The binder, a nanobody, covers a patch of helices and loops on a transglycosylase SLT domain-containing protein from Streptosporangiales. This surface mixes aromatic side chains with positively charged arginines and a lysine. All structures here are computed, and effects on binding are judged from those models rather than measured.

Target sequence: MGTVLPAEAATPQTVAKVATVQKAAKKKVKKKTRKQRNIAIAKKMVAKRGWSKRQQKCLVLLWTKESNWNHKSYNRSSGAGGIPQALPASKMRTAGKDWRTNPKTQIKWGLRYIKGRYGTPCGGWNHWRSSGWY

Starting nanobody: QVKLEESGGGLVQAGGSLRLSCAASGSTRGLYMMGWFRQAPGKEREFVADIFVVNSKAYYADSVKGRFTIYRDNYKNTVYLQMNSLKPEDTAVYYCNAEDRRIRRVYWGQGTQVTVSS

The predicted pose of the binder on its target:
Amino acid sequence: MGTVLPAEAATPQTVAKVATVQKAAKKKVKKKTRKQRNIAIAKKMVAKRGWSKRQQKCLVLLWTKESNWNHKSYNRSSGAGGIPQALPASKMRTAGKDWRTNPKTQIKWGLRYIKGRYGTPCGGWNHWRSSGWY
Amino acid sequence: QVKLEESGGGLVQAGGSLRLSCAASGSTRGLYMMGWFRQAPGKEREFVADIFVVNSKAYYADSVKGRFTIYRDNYKNTVYLQMNSLKPEDTAVYYCNAEDRRIRRVYWGQGTQVTVSS
């Protein structure tokens, strides 16, 4: 008589089942694609440099066109590589020895290039829109 | 269509200096960066320095900062690498490169040997 009520109302199996469902939902909600993670890194770095959300949007558009934010991208005919499509790709080593595998290192290099040549991400994007390259 | 010709390599004692030159010829109007890479035996080719053609802004690998200087002649398509305080670790073949990002092309020279004896 007591076995049916306590076991069905608050059994460890019932609690574990609810926790398992909540854990699965949590993982599904928090799962970001690699592209989304790379963009999030860049948005933080753009903000840290005092650039506006408009500049963040320009950067997202620019590097979507260049690499689709794939830090493993490599163009074998030109030698361009990584999120910013550095040319040649090994220039990104100046931002870190892990430049082949670390999207943050690639983004750091790319922002330095953009500042040096165009001043701002929107400067680079506007040039890309008119000319097809940056 | 761009040809790069390096010169100025050679043998030098540690602590010495060399100046490399790289002259670009051909269809050079689209070049926007020129620079230097190097390759030591058994190692990957690594970046040394480059310079924006438009404004002469230069970037350096950490291993050469303060010892090497890249600069351009105002009216020539020639870039120079002044290498001071040379170390045996600087021994490599040095390659000039030039970039035309408009057409996504990198041009390379044949290389010039720099040997720093201890």
């Amino acid at each position: 008589m007591g076995t049916v009520l306590p076991a069905e109302a608050a059994t460890p199996q019932t609690v574990a089942k609810v926790a398992t469902v909540q854990k699965a939902a949590k993982k599904k909600v928090k799962k970001k694609t690699r592209k989304q993670r790379n963009i999030a890194i860049a948005k933080k770095m753009v903000a840290k440099r005092g650039w506006s959300k408009r500049q963040q949007k320009c950067l997202v558009l620019l590097w979507t066109k260049e690499s689709n934010w794939n830090h493993k991208s490599y163009n074998r005919s030109s030698g361009a590589g990584g999120i910013p499509q550095a040319l040649p790709a090994s220039k990104m080593r100046t931002a870190g020895k892990d430049w082949r595998t670390n999207p943050k290192t690639q983004i750091k290099w790319g922002l330095r290039y953009i500042k040096g040549r165009y001043g701002t991400p929107c400067g680079g994007w506007n040039h890309w829109r008119s000319s097809g390259w940056y | 269509q761009v040809k790069l010709e390096e010169s100025g390599g050679g043998l030098v004692q540690a602590g010495g200096s060399l100046r490399l030159s790289c002259a670009a010829s051909g269809s050079t109007r689209g070049l926007y960066m020129m620079g230097w890479f190097r390759q030591a035996p058994g190692k990957e080719r690594e970046f040394v320095a480059d310079i924006f053609v438009v404004n002469s802004k230069a970037y350096y690998a950490d291993s050469v900062k303060g010892r090497f200087t890249i600069y351009r002649d105002n009216y020539k398509n020639t870039v120079y690498l002044q290498m001071n305080s040379l170390k045996p670790e600087d021994t490599a073949v040095y390659y000039c490169n030039a970039e035309d990002r408009r057409i996504r092309r990198v041009y390379w020279g044949q290389g010039t040997q720099v040997t720093v004896s201890s």

Residues are numbered sequentially along each chain, not by an antibody scheme. Every substitution is made in the binder and compared with the working design, the best so far. CDR1, CDR2 and CDR3 are the nanobody's variable loops.

## Round 1: positions 32 and 102

Tyrosine 32 to leucine is paired with arginine 102 to aspartate. Tyr32, in CDR1, rests against the target's Tyr113 and Arg117, and Arg102, in CDR3, against its Trp133. The variant is predicted to bind much more weakly. No reliable complex emerges, and neither substitution can be singled out.

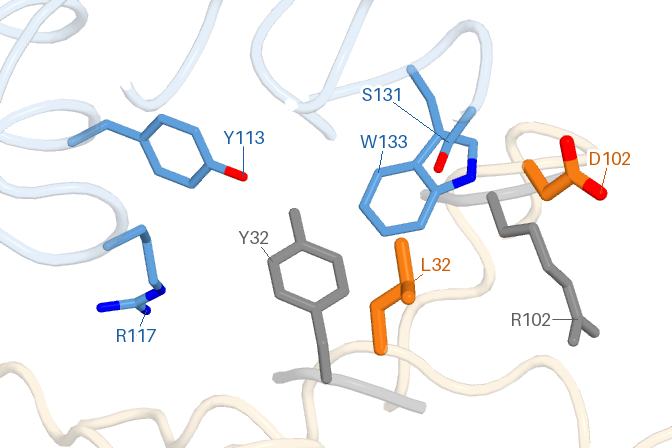
Tyrosine 32 to leucine and arginine 102 to aspartate near Tyr113, Arg117 and Trp133, with old side chains gray, new ones orange and target residues blue. Here and below, any dashes link polar atoms that lie close in one sampled model; a bond that most other predictions lack is treated as absent in the text.

## Round 2: position 102

Arginine 102 to phenylalanine puts a ring in place of the side chain lying on the target's Trp133. Predicted binding is weaker. Again the binder's placement is uncertain, so there are no trustworthy contacts to explain why.

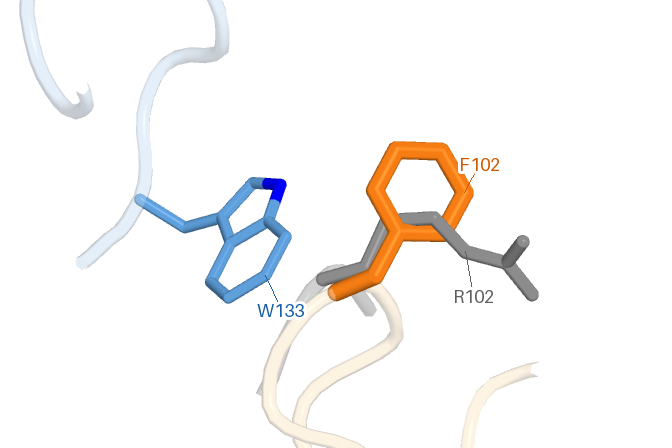
Arginine 102 to phenylalanine beside the target's Trp133.

## Round 3: position 32

Tyrosine 32 to histidine shrinks the ring that meets the target's Tyr113 and Arg117. This variant is predicted to bind much more tightly and becomes the working design. His32 lies against the target's Trp133, and a smaller polar side chain may fit better among these bulky neighbors.

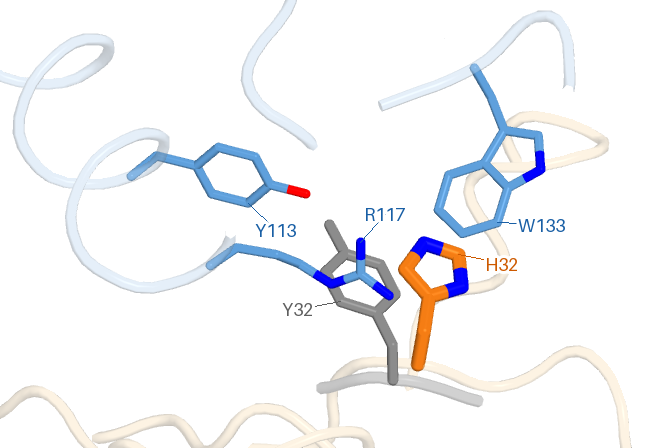
Tyrosine 32 to histidine with the target's Tyr113, Arg117 and Trp133.

## Round 4: position 52

Phenylalanine 52 to arginine replaces a CDR2 ring that sits on the target's Tyr113, Gly116 and Arg117. The prediction is for much weaker binding. Arg52 hydrogen-bonds to the target's Tyr118 and touches Trp133, but brings its positive charge close to Arg117. Repulsion probably contributes, and the binder's Asn55 and Lys57 also lose their hold on Gly116.

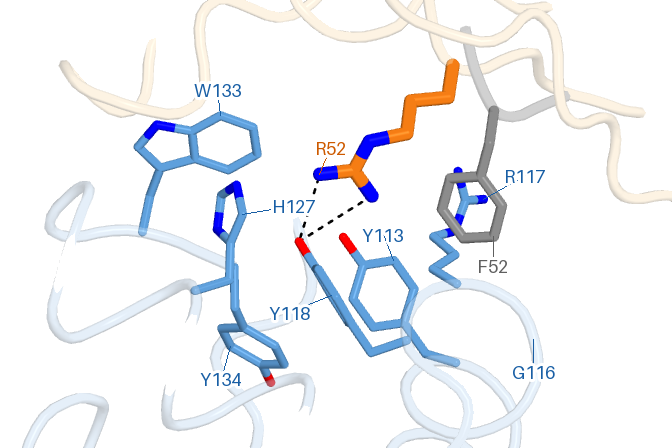
Phenylalanine 52 to arginine among the target's Tyr113, Gly116, Arg117, Tyr118 and Trp133.

## Round 5: positions 52 and 59

Phenylalanine 52 to tyrosine comes with tyrosine 59 to aspartate, also in CDR2. Phe52 covers the target's Tyr113, Gly116 and Arg117, while Tyr59 leans on its Arg112 and Gly116. Together they are predicted to weaken binding greatly.

Tyr52 keeps the same partners, and Asp59 forms a salt bridge with Arg112. Elsewhere, the binder's Arg101 gains a hydrogen bond to the target's Tyr113, and its Phe37 leaves the target's Lys91. New polar contacts do not guarantee a better interface.

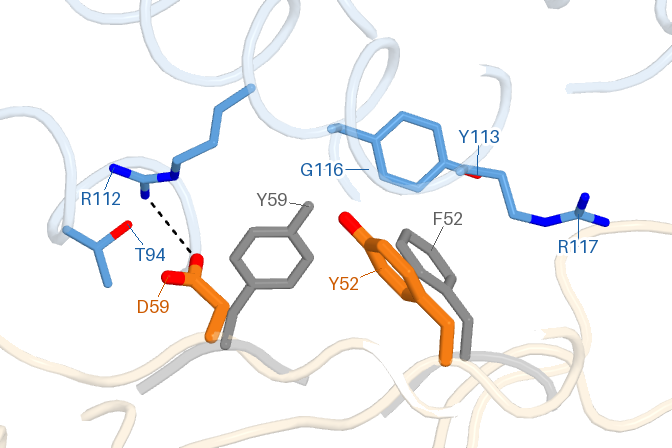
Phenylalanine 52 to tyrosine and tyrosine 59 to aspartate near the target's Arg112, Tyr113, Gly116 and Arg117.

## Round 6: position 101

Arginine 101 to glutamate reverses a charge in CDR3. Arg101 hydrogen-bonds to the backbone of the target's Gln85 and lies against Trp133 and Tyr134. The design is predicted to bind far more weakly, and no dependable binding arrangement appears. Glutamate probably cannot reproduce arginine's reach, hydrogen-bond donation or attraction to aromatic faces.

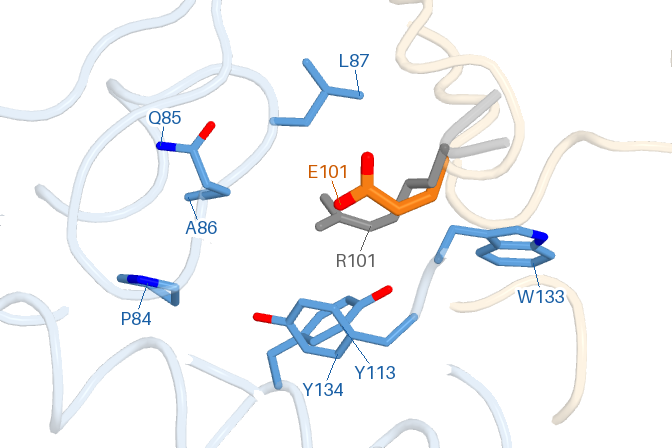
Arginine 101 to glutamate with the target's Gln85, Trp133 and Tyr134.

## Round 7: position 52

Phenylalanine 52 to tyrosine, now alone, adds a hydroxyl to the ring on the target's Tyr113, Gly116 and Arg117. Binding is predicted to be much weaker. Tyr52 retains Tyr113 and Arg117 but here loses Gly116. The site may accommodate the hydroxyl poorly, which could also account for round 5 without implicating Asp59.

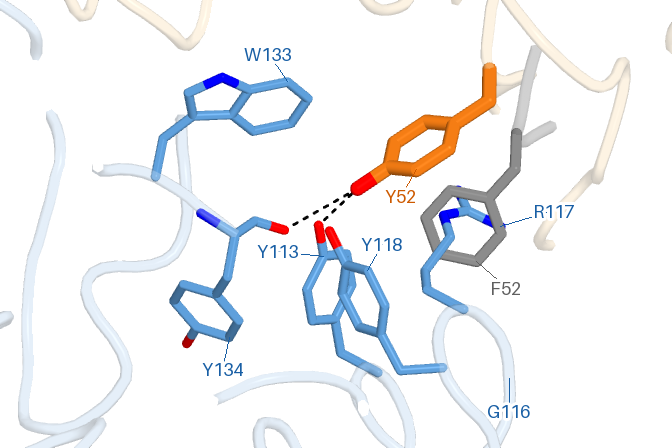
Phenylalanine 52 to tyrosine against the target's Tyr113, Gly116 and Arg117.

## Round 8: positions 59 and 106

Tyrosine 59 to phenylalanine accompanies valine 106 to glutamine. Tyr59 contacts the target's Arg112 and Gly116, and Val106, in CDR3, touches its Leu87. The pair is predicted to bind more tightly, and both enter the working design.

Phe59 stays on Arg112. Gln106 keeps Leu87, reaches the target's Pro88 and hydrogen-bonds to its Ser78 backbone, while the binder's Met33 settles on the target's Tyr113. The added contacts may help, but the two substitutions' contributions cannot be separated here.

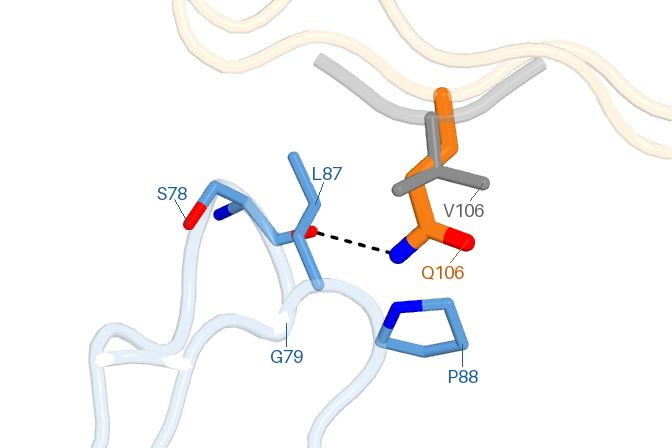
Valine 106 to glutamine beside the target's Ser78, Leu87 and Pro88.

## Round 9: position 59

Phenylalanine 59 to leucine exchanges the ring on the target's Arg112 for a branched side chain. Weaker binding is predicted. Leu59 still touches Arg112, so the contacts do not explain the loss.

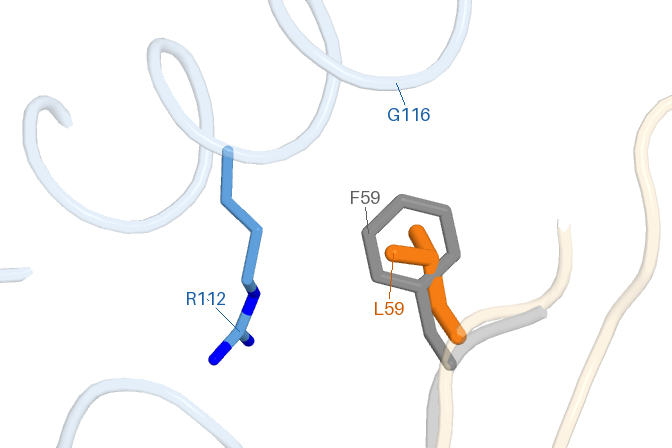
Phenylalanine 59 to leucine near the target's Arg112 and Gly116.

## Round 10: positions 33 and 106

Methionine 33 to alanine is combined with glutamine 106 to valine. Met33, in CDR1, touches the target's Tyr113, and Gln106 engages its Ser78, Leu87 and Pro88. Predicted binding is about the same, so the working design stands.

Ala33 has no lasting contact, and Val106 keeps only Leu87, where the binder's Arg101 replaces its Glu99 as a neighbor. Neither Met33's packing nor Gln106's hydrogen bond appears essential.

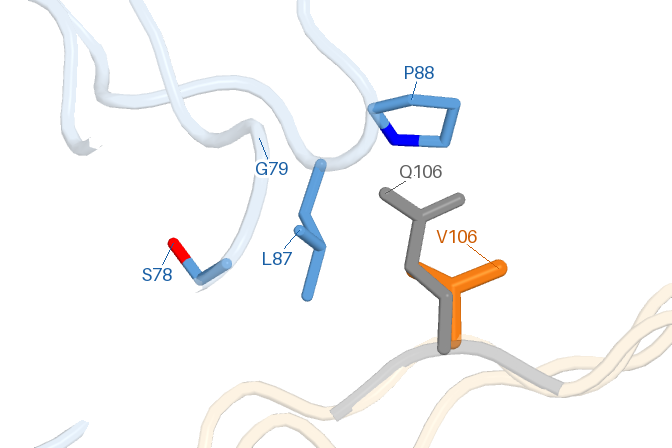
Glutamine 106 to valine beside the target's Ser78, Leu87 and Pro88.

## Round 11: position 104

Arginine 104 to serine alters the CDR3 residue that forms a salt bridge with the target's Glu66. The variant is predicted to bind about as tightly and is not adopted. Ser104 only grazes the target's Ser78, and the binder's Met33 slips off Tyr113. The bridge may be worth little, as is common when water competes for the charges.

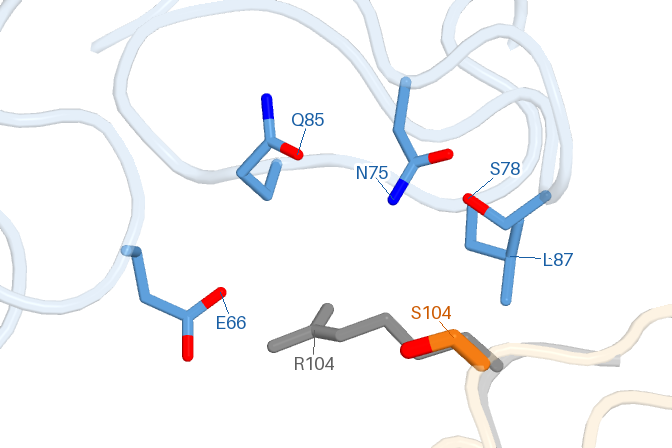
Arginine 104 to serine near the target's Glu66 and Ser78.

## Round 12: position 59

Phenylalanine 59 to tyrosine restores the hydroxyl to the ring on the target's Arg112. The models show no real change in binding, and Phe59 stays. Tyr59 also rests on Arg112, suggesting that the hydroxyl matters little and that its removal alone does not explain round 8.

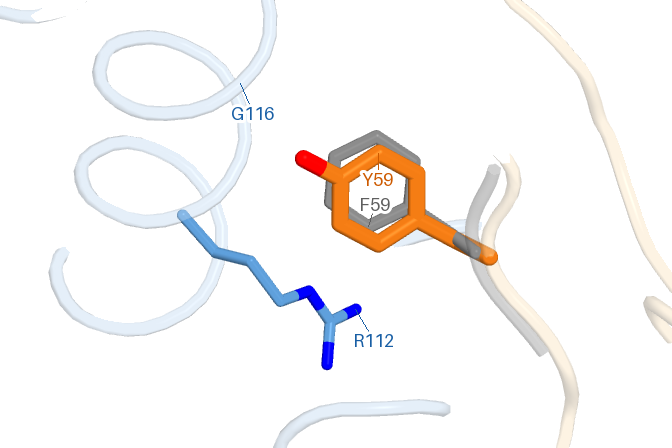
Phenylalanine 59 to tyrosine near the target's Arg112 and Gly116.

## Round 13: positions 104 and 105

Arginine 104 to leucine and arginine 105 to isoleucine remove two CDR3 charges. Arg104 pairs with the target's Glu66, while Arg105 just brushes its Leu87. Binding is predicted to hold steady, and neither is kept. Leu104 skims the target's Asn75 and Ser78, and Ile105 remains at the edge of Leu87. Both positions seem peripheral.

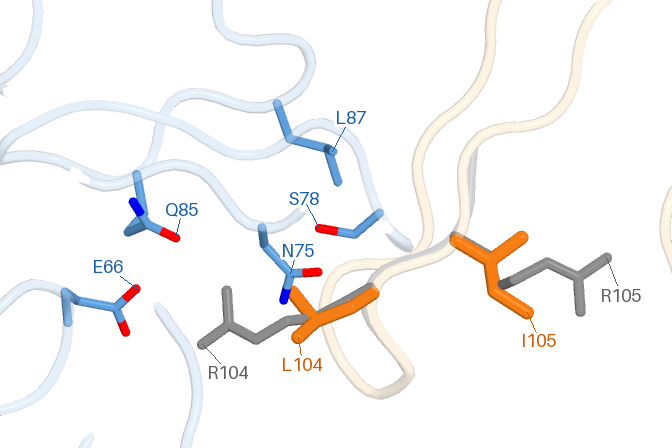
Arginine 104 to leucine and arginine 105 to isoleucine near the target's Glu66, Asn75, Ser78 and Leu87.

## Round 14: position 59

Phenylalanine 59 to glutamine swaps the ring on the target's Arg112 for an amide. Predicted binding is essentially unchanged, as is the working design. Gln59 makes no consistent contact, while the binder's Arg101 picks up the target's Leu87. A ring here thus appears optional, and its absence cannot by itself explain leucine's result.

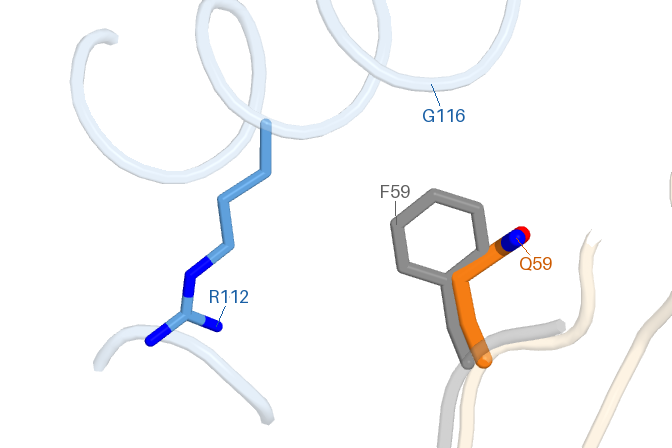
Phenylalanine 59 to glutamine near the target's Arg112 and Gly116.

## Round 15: position 102

Arginine 102 to serine shortens the side chain on the target's Trp133. The variant is expected to bind much as before and is set aside. Ser102 still touches Trp133, so positive charge seems unnecessary. Phenylalanine's earlier loss may reflect its rigid bulk, although it was tried in the starting design.

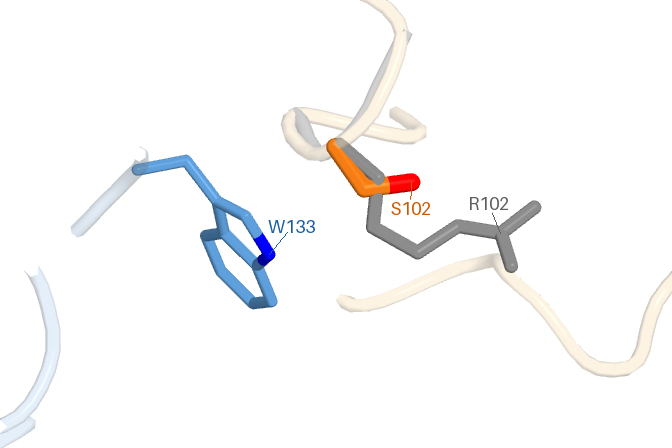
Arginine 102 to serine beside the target's Trp133.

## Round 16: positions 55 and 97

Asparagine 55 to tryptophan is made with asparagine 97 to phenylalanine. Asn55, in CDR2, hydrogen-bonds to the backbone of the target's Gly116, and Asn97, in CDR3, lightly contacts its Pro88 and Lys91. Much weaker binding is predicted.

Phe97 presses against Pro88 and Lys91, but Trp55 loses the hydrogen bond and only glances off Gly116 and Arg117. The binder's Val54 also leaves Arg117. Disruption of CDR2 is a plausible cause, though crowding by Phe97 cannot be excluded.

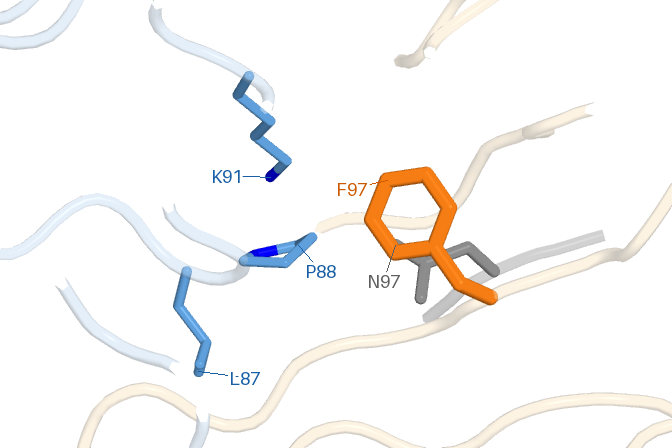
Asparagine 97 to phenylalanine with the target's Leu87, Pro88 and Lys91.

## Round 17: position 32

Histidine 32 to asparagine replaces a ring that, in the working design, hydrogen-bonds to the target's Tyr113 and lies on Trp133. The variant is predicted to bind more tightly and is carried forward. Asn32 gives up Trp133 but hydrogen-bonds to both Tyr113 and Arg117. An amide can donate and accept hydrogen bonds, which probably suits these partners.

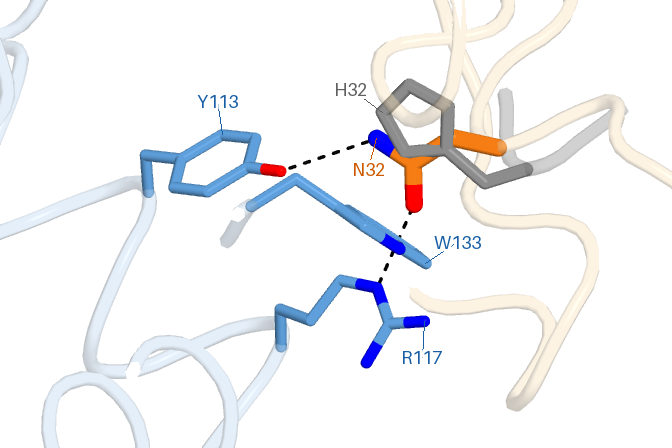
Histidine 32 to asparagine with the target's Tyr113, Arg117 and Trp133.

## What this target wants

The best design overall carries tyrosine 32 to asparagine, tyrosine 59 to phenylalanine and valine 106 to glutamine. Its interface is modelled with confidence, and it is predicted to bind much more tightly than the starting nanobody.

Final nanobody: QVKLEESGGGLVQAGGSLRLSCAASGSTRGLNMMGWFRQAPGKEREFVADIFVVNSKAFYADSVKGRFTIYRDNYKNTVYLQMNSLKPEDTAVYYCNAEDRRIRRQYWGQGTQVTVSS

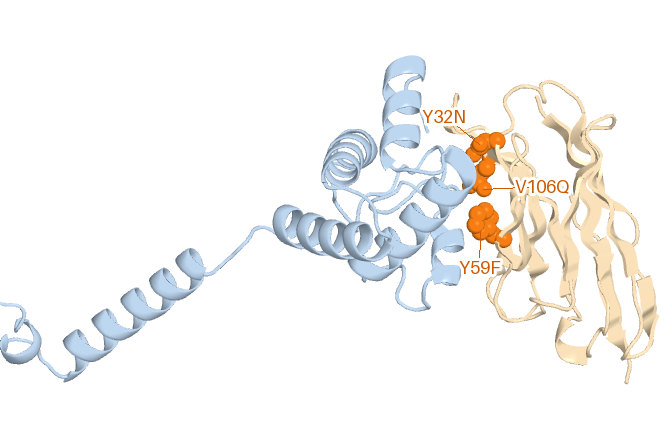
The whole final complex, with the target pale blue, the binder pale orange and side chains that differ from the start as orange spheres.

Around the target's Tyr113, Gly116 and Arg117, the predictions favor a compact hydrogen-bonding side chain at binder position 32 and phenylalanine at 52. Asn55 is probably worth keeping for its bond to the Gly116 backbone. They also favor arginine at 101, which in the final model touches the target's Trp133 and Tyr134, bonds to the Gln85 backbone and forms a salt bridge with Glu66.

The binder's framework adds support that no round tests. Phe37 and Phe47 cover the target's Pro88, Lys91 and Thr94, and Glu44 pairs with its Arg100, while Asp50 in CDR2 pairs with its Lys91.

Binder positions 33 and 104 to 106 appear more tolerant, 59 accepts phenylalanine, tyrosine or glutamine, and 102 accepts arginine or serine. The predictions disfavor arginine or tyrosine at 52, glutamate at 101, leucine at 59, phenylalanine at 102, and bulky aromatics introduced together at 55 and 97.